The target was the Ig-like C2-type domain of human cell adhesion molecule 2.

Target sequence: PSVKIIPSTPFPQEGQPLILTCESKGKPLPEPVLWTKDGGELPDPDRMVVSGRELNILFLNKTDNGTYRCEATNTIGQSSAEYVLI

Starting nanobody, numbered sequentially along its chain: QWQLVESGGGLVQAGGSLRLSCTASGFPFSIFLLGWYRQTAGNEREWVAVISRRGNLWYADSVKGRFTISRDNAKNTVYLQMNSLKPEDTAVYYCAAFGLVEKGGREIKELYWGQGTPVTVSS

A model of the two together, with the target as the first chain:
Amino acid sequence: PSVKIIPSTPFPQEGQPLILTCESKGKPLPEPVLWTKDGGELPDPDRMVVSGRELNILFLNKTDNGTYRCEATNTIGQSSAEYVLI
Amino acid sequence: QWQLVESGGGLVQAGGSLRLSCTASGFPFSIFLLGWYRQTAGNEREWVAVISRRGNLWYADSVKGRFTISRDNAKNTVYLQMNSLKPEDTAVYYCAAFGLVEKGGREIKELYWGQGTPVTVSS
Repeated sequence: PSVKIIPSTPFPQEGQPLILTCESKGKPLPEPVLWTKDGGELPDPDRMVVSGRELNILFLNKTDNGTYRCEATNTIGQSSAEYVLI
Repeated sequence: QWQLVESGGGLVQAGGSLRLSCTASGFPFSIFLLGWYRQTAGNEREWVAVISRRGNLWYADSVKGRFTISRDNAKNTVYLQMNSLKPEDTAVYYCAAFGLVEKGGREIKELYWGQGTPVTVSS
């Protein structure tokens, strides 16, 4: 399967919420998807909340810059996508 | 519907202090990340302080060491203690609540704003 990350806004701003959606084409994604930041665990699970295929950043902080990755696994293999937040 | 109502704003001299309060009706604050924002004339609304459900704190650089956010979930209230006020702190202050609310079997992001309370800091 292929995946891509769709941000809730093309213009994320510090202090605003942002939702990143890990969307697939063609085949159902296995759940849950795995979200990482810069190759590691997401910071602040109280502020960055995974719900289904969505990463909900309830409040953007200036330290949130970086590369976010979602990874999905199905019976065929694994797929991932990246989103760079500036 | 629920409401957020700010209070505690007013006129204060530079160097002084104010304590803002924001009380919710209709929804419990306990499931929300809470924040204070402010807006000066001719500018966009900017964040000031945020407190998570578990008490983690974030402050804008311009207010670190001077402002303190706190919450009292039993009273459905969030506070902003503003010390050492400067004329540049003059703004309308808004409280905000951010959370995921279950609707139709899914969690939906919700963001609620108050009406604002004006703060004027004179030199």

All structures and effects on binding were predicted from computer models of the interface, and none was measured.

Trp58His, in the binder's CDR2, ranked lower than the starting design and was dropped. The tryptophan had rested against target Arg47 and Phe59. The mutant could not be placed reliably on the target, so its contacts were unknown, but the smaller, more polar histidine may have covered that patch less well.

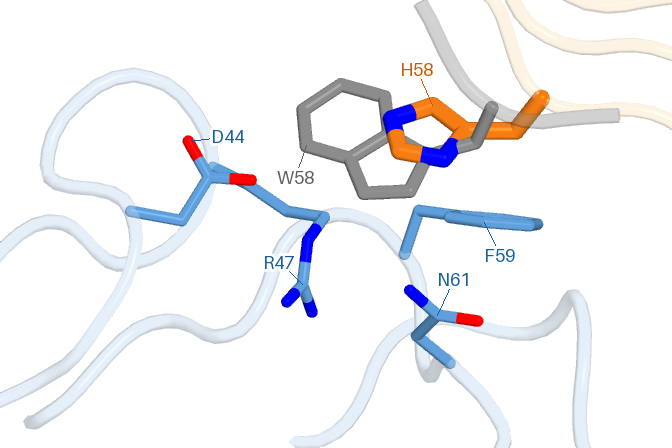
Trp58His near target Asp44, Arg47, Phe59 and Asn61, with the old side chain gray, the new one orange and target residues blue. Dashes in these pictures mark polar contacts in a single prediction; only those that persist from model to model count as bonds in the text.

Lys109Leu, in CDR3, gave a large predicted gain and became the best design so far. The lysine had lain against target Pro17 and Ile19; leucine kept those contacts and also reached target Leu58. These side chains form a nonpolar patch, which probably suited a branched hydrocarbon better than a flexible chain ending in a charge.

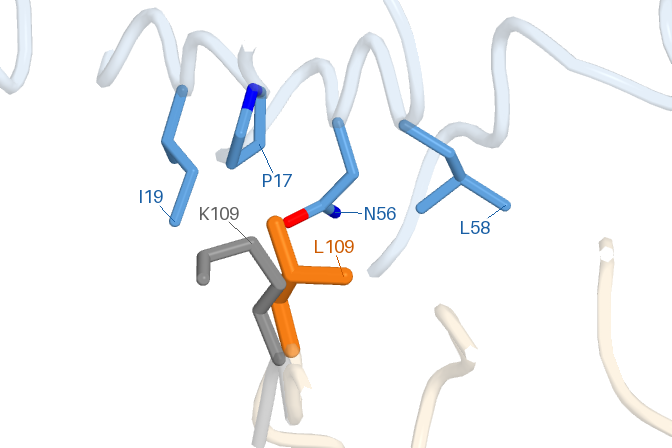
Lys109Leu beside target Pro17, Ile19, Asn56 and Leu58.

With Arg53Tyr, Leu100Tyr and Arg106Gln together, the modelled interaction became much weaker, and none was kept. Binder Arg53 had made a salt bridge and a backbone hydrogen bond to target Asp46, Leu100 had touched target Val49 and Asn56, and Arg106 had lacked a steady partner. No dependable binding geometry emerged, so the loss could not be traced to any one replacement.

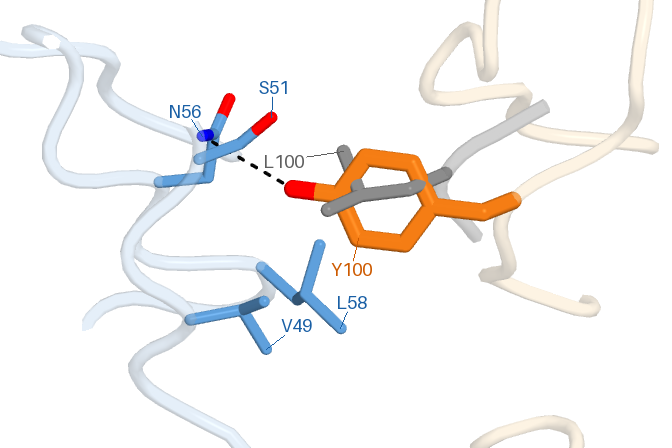
Leu100Tyr with target Val49, Ser51, Asn56 and Leu58.

Arg53Pro alone was predicted to be harmless, though it brought no gain and was not retained. In CDR2, a packing contact from proline took the place of arginine's salt bridge and backbone hydrogen bond to target Asp46. Elsewhere, binder Arg106 formed a salt bridge with target Glu54. Either the original bridge contributed little or the new contacts made up for it.

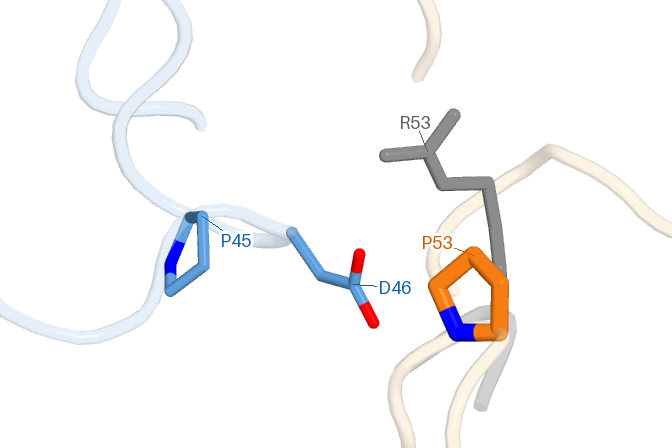
Arg53Pro next to target Pro45 and Asp46.

Combining Trp58His with Phe98Val left the ranking about level, and the best design so far stood. Histidine kept tryptophan's contact with target Phe59 but lost those with Asp44 and Arg47. In CDR3, valine met target Leu58 as phenylalanine had. Binder Arg53 added a hydrogen bond to the target Asp46 backbone, and Leu109 reached target Asn56. Histidine's milder showing here could have reflected either Val98 or the Leu109 now present.

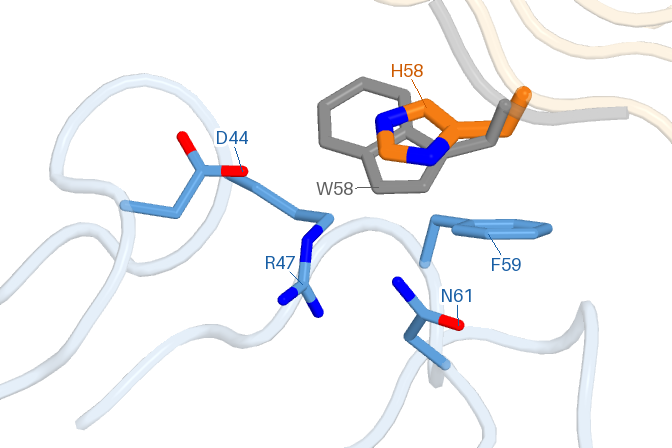
Trp58His among target Asp44, Arg47, Phe59 and Asn61.

The mutant carrying Val50Phe and Arg53Pro ranked about the same and was set aside. Phenylalanine in CDR2 lay against target Phe59 as valine had, while binder framework Trp47 lost its contact there, perhaps trading one nonpolar contact for another. Proline again gave up the salt bridge to target Asp46, and neighbouring binder Arg54 formed one instead.

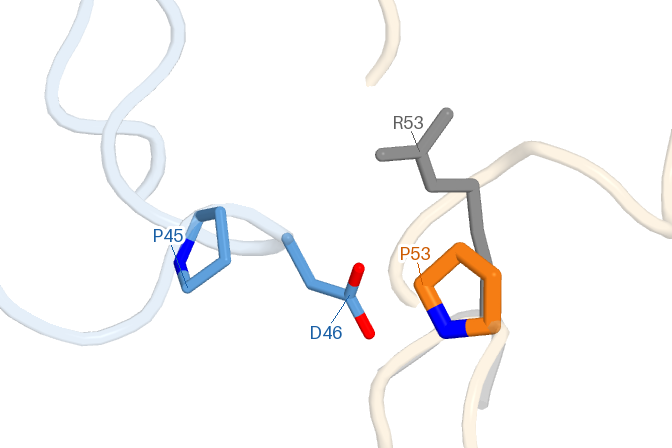
Arg53Pro alongside target Pro45 and Asp46.

Asn56Arg, in the binder's CDR2, made no clear difference to the ranking and was not kept. Asparagine had only grazed target Asp46, whereas arginine formed a salt bridge with target Asp44. Such a pair can yield little net benefit, since both charges must shed water and a long side chain must lose freedom.

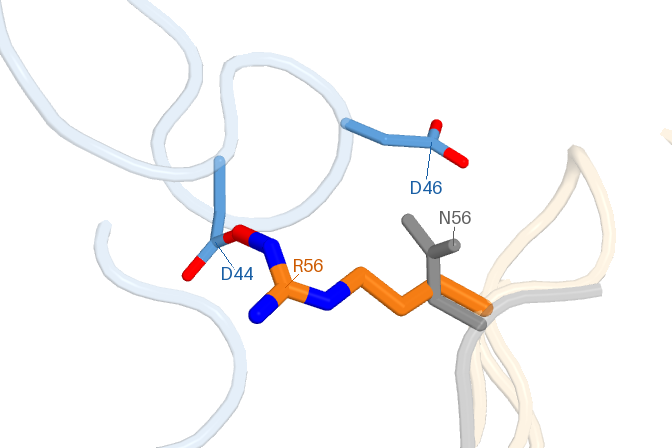
Asn56Arg near target Asp44 and Asp46.

Asn56Lys, Trp58Tyr and Phe98Val together ranked higher, and all were carried forward. Lysine formed a salt bridge with target Asp44. Tyrosine preserved the ring packing against target Arg47 and Phe59 and added hydrogen bonds to Asp44 and Arg47, while valine stayed on target Leu58. Binder Arg53 gained a hydrogen bond to the target Asp46 backbone, and Leu33 lost touch with target Arg47. A ring bearing a hydroxyl plausibly suited this partly charged, partly aromatic surface, but its contribution was not isolated.

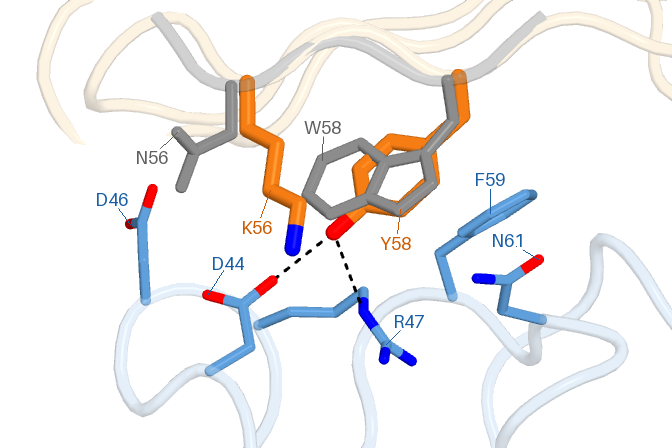
Trp58Tyr and Asn56Lys with target Asp44, Asp46, Arg47, Phe59 and Asn61.

Arg54Lys with Leu100Val was predicted to be neutral, so neither was adopted. Lysine kept arginine's packing and backbone hydrogen bond with target Asp46, and valine kept leucine's contacts with target Val49 and Asn56. Binder Arg53 also picked up a hydrogen bond to the target Pro45 backbone. Both replacements conserved side-chain character, which probably explained the level result.

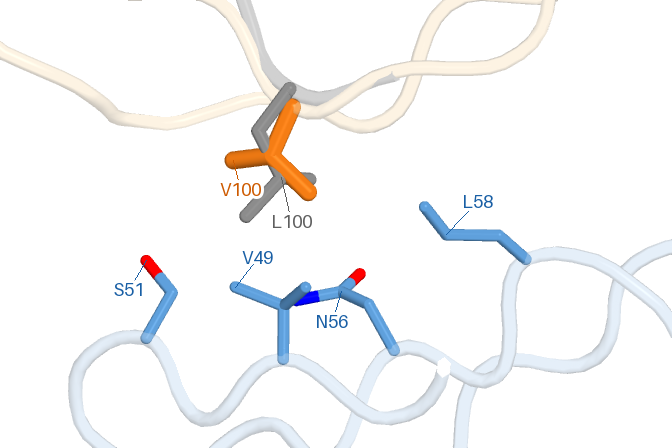
Leu100Val beside target Val49, Ser51, Asn56 and Leu58.

Pairing Arg53Pro with Leu111Glu strengthened the modelled interaction, and this mutant became the best design so far. Proline rested on target Asp46 in place of arginine's hydrogen bonds and salt bridge, glutamate in CDR3 touched target Pro17 as leucine had, and binder Leu33 regained target Arg47. Proline alone had been neutral in an earlier design, hinting at a role for the glutamate or the changed surroundings. The contacts did not clearly explain the gain.

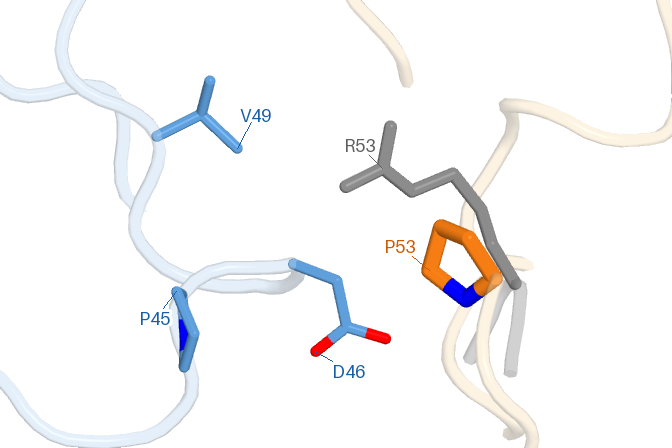
Arg53Pro with target Pro45, Asp46 and Val49.

Leu33Glu, Leu100Ser and Leu109Phe produced a large predicted loss and were discarded. Leu33, in CDR1, had contacted target Arg47, Leu58 and Phe59; Leu100 had met target Val49 and Asn56; and Leu109 had covered target Pro17, Ile19 and Leu58. The mutant's placement was too uncertain to interpret. A charge near nonpolar residues, lost packing at position 100 or crowding at position 109 could each have contributed.

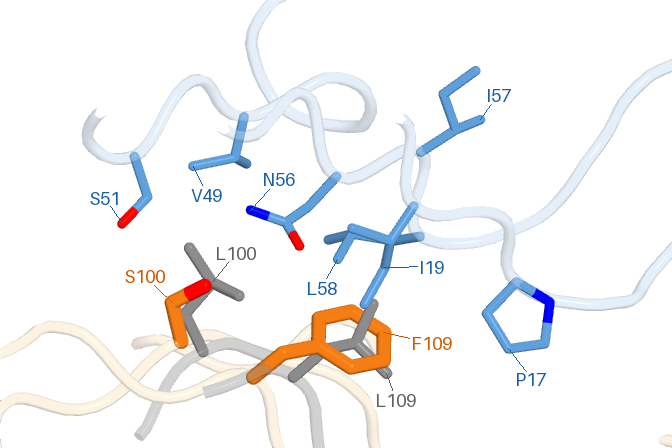
Leu109Phe and Leu100Ser near target Pro17, Ile19, Val49, Asn56 and Leu58.

Tyr58Thr plus Glu111Tyr ranked far worse and was not kept. Threonine only brushed target Phe59 and Asn61, losing tyrosine's hydrogen bonds to target Asp44 and Arg47 along with its ring packing. The new Tyr111 still touched target Pro17. The contacts pointed to the short side chain at position 58 as the likelier cause, although neither replacement was tried alone.

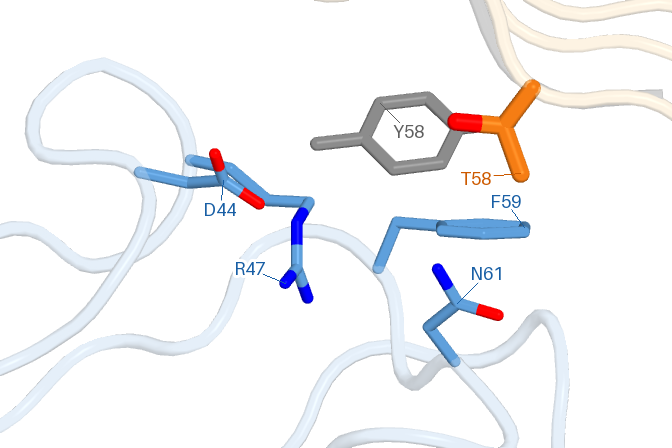
Tyr58Thr among target Asp44, Arg47, Phe59 and Asn61.

Together, Leu33Tyr and Tyr58Phe were predicted to be very harmful, and both were dropped. Tyr33 kept leucine's contacts with target Arg47, Leu58 and Phe59, but Phe58, lacking the hydroxyl, retained only target Phe59. Target Asp46 lost its hydrogen bonds from binder Ser52 and Arg54 and its contact with Pro53. New contacts, including an Arg54 salt bridge to that aspartate and a hydrogen bond from binder Glu44 to target Gln13, did not compensate. The missing hydroxyl, extra bulk at position 33, or both may have unsettled CDR2.

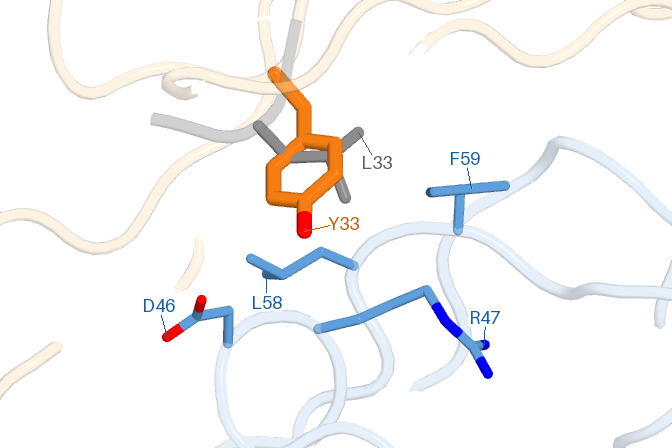
Leu33Tyr beside target Asp46, Arg47, Leu58 and Phe59.

The mutant with Leu100Tyr and Leu109Ile ranked much lower and was rejected. Tyrosine kept target Val49 and Asn56 and added hydrogen bonds to target Ser51 and Asn56. Isoleucine held target Ile19 and Leu58 but exchanged Pro17 for Asn56, and binder Leu33 lost target Leu58. Disturbed nonpolar packing may have outweighed the added hydrogen bonds. Both mutants containing Tyr100 fared badly, though each carried other replacements.

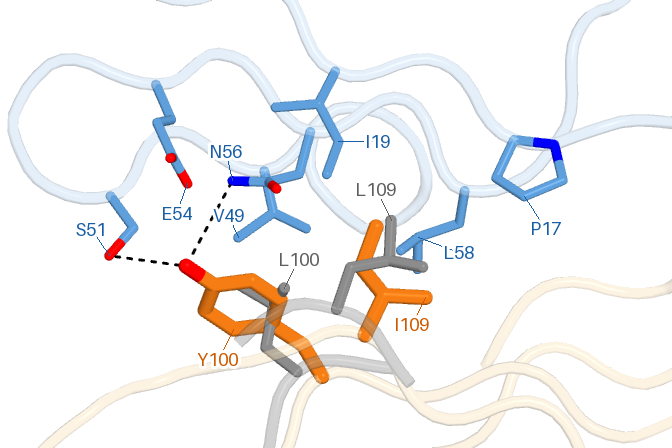
Leu109Ile and Leu100Tyr with target Pro17, Ile19, Val49, Ser51, Asn56 and Leu58.

Leu33Ile with Pro53Thr weakened the modelled interaction, leaving the best design so far unchanged. Isoleucine still met target Arg47 and Leu58 but no longer Phe59, and threonine scarcely reached target Asp46, where proline had rested. Binder Glu107 lost its packing against target Ser51, while framework Tyr37 gained packing against target Gly15. Both new side chains branch next to the backbone and may have fitted less closely.

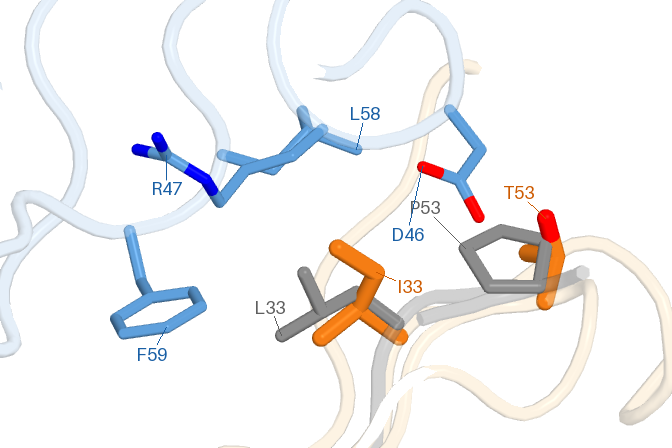
Leu33Ile and Pro53Thr near target Asp46, Arg47, Leu58 and Phe59.

Val50His alone caused a large predicted loss, so valine stayed. Histidine still lay against target Phe59, but binder Tyr58 lost its hydrogen bond to target Arg47 and its contact with target Asn61. Phenylalanine had been tolerated here, suggesting that polarity mattered more than size. That earlier mutant had Trp58, however, so crowding of Tyr58 remained possible.

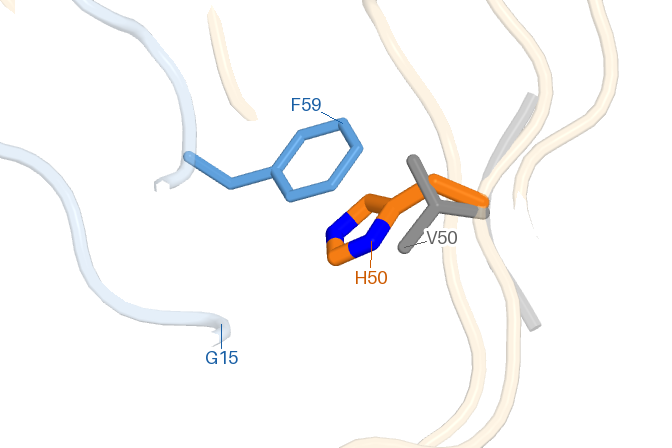
Val50His next to target Gly15 and Phe59.

Val98Ile ranked about level with the best design so far and was not adopted. Isoleucine contacted target Leu58 just as valine, and earlier phenylalanine, had done. This CDR3 position appeared to accept nonpolar side chains of several sizes.

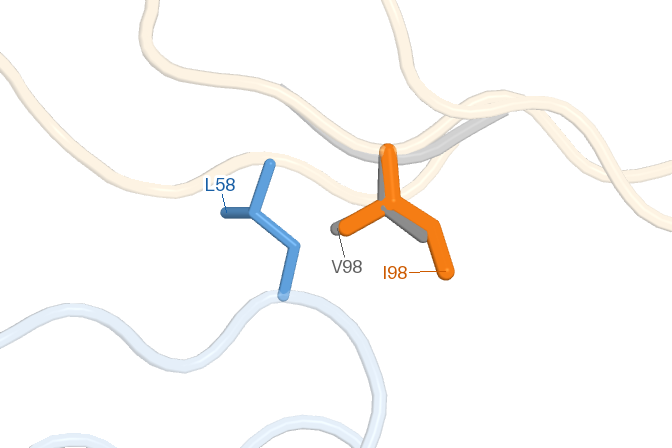
Val98Ile beside target Leu58.

The best design overall carried Arg53Pro, Asn56Lys, Trp58Tyr, Phe98Val, Lys109Leu and Leu111Glu. It ranked far higher than the start, and its interface was predicted with moderate confidence.

Final sequence: QWQLVESGGGLVQAGGSLRLSCTASGFPFSIFLLGWYRQTAGNEREWVAVISPRGKLYYADSVKGRFTISRDNAKNTVYLQMNSLKPEDTAVYYCAAVGLVEKGGREILEEYWGQGTPVTVSS

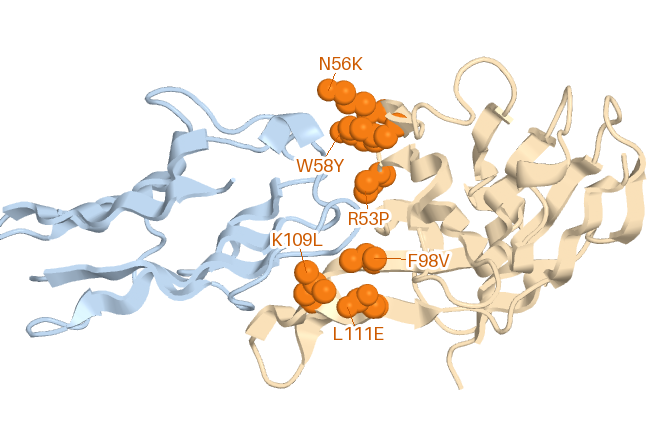
The whole final complex, with the target pale blue, the binder pale orange and side chains that differ from the start as orange spheres.

The predictions favored nonpolar side chains over the target's nonpolar patches. The clearest case was binder Leu109 against target Pro17, Ile19 and Leu58. Binder Leu33, Val50 and Val98 covered the area around target Leu58 and Phe59, while leucine or valine at position 100 suited target Val49 and Asn56. At binder position 58, the best-ranked designs had tyrosine, combining packing against target Phe59 with hydrogen bonds to target Asp44 and Arg47.

Around these, binder Ser52 and the Arg54 backbone hydrogen-bonded to target Asp46, and Lys56 paired with target Asp44. Binder Tyr37, Trp47, Asp61 and Glu107 met target Gly15, Glu14, Lys62 and Ser51, respectively, but were never varied. Position 53 did not need a charge, and position 111 accepted glutamate.

The predictions disfavored histidine at binder position 50 and lysine at 109. Less certainly, because the replacements came in combinations, they disfavored threonine or phenylalanine at 58, tyrosine or serine at 100, and the tested alternatives to leucine at 33 and 109. Added salt bridges and hydrogen bonds were no guarantee of a predicted gain.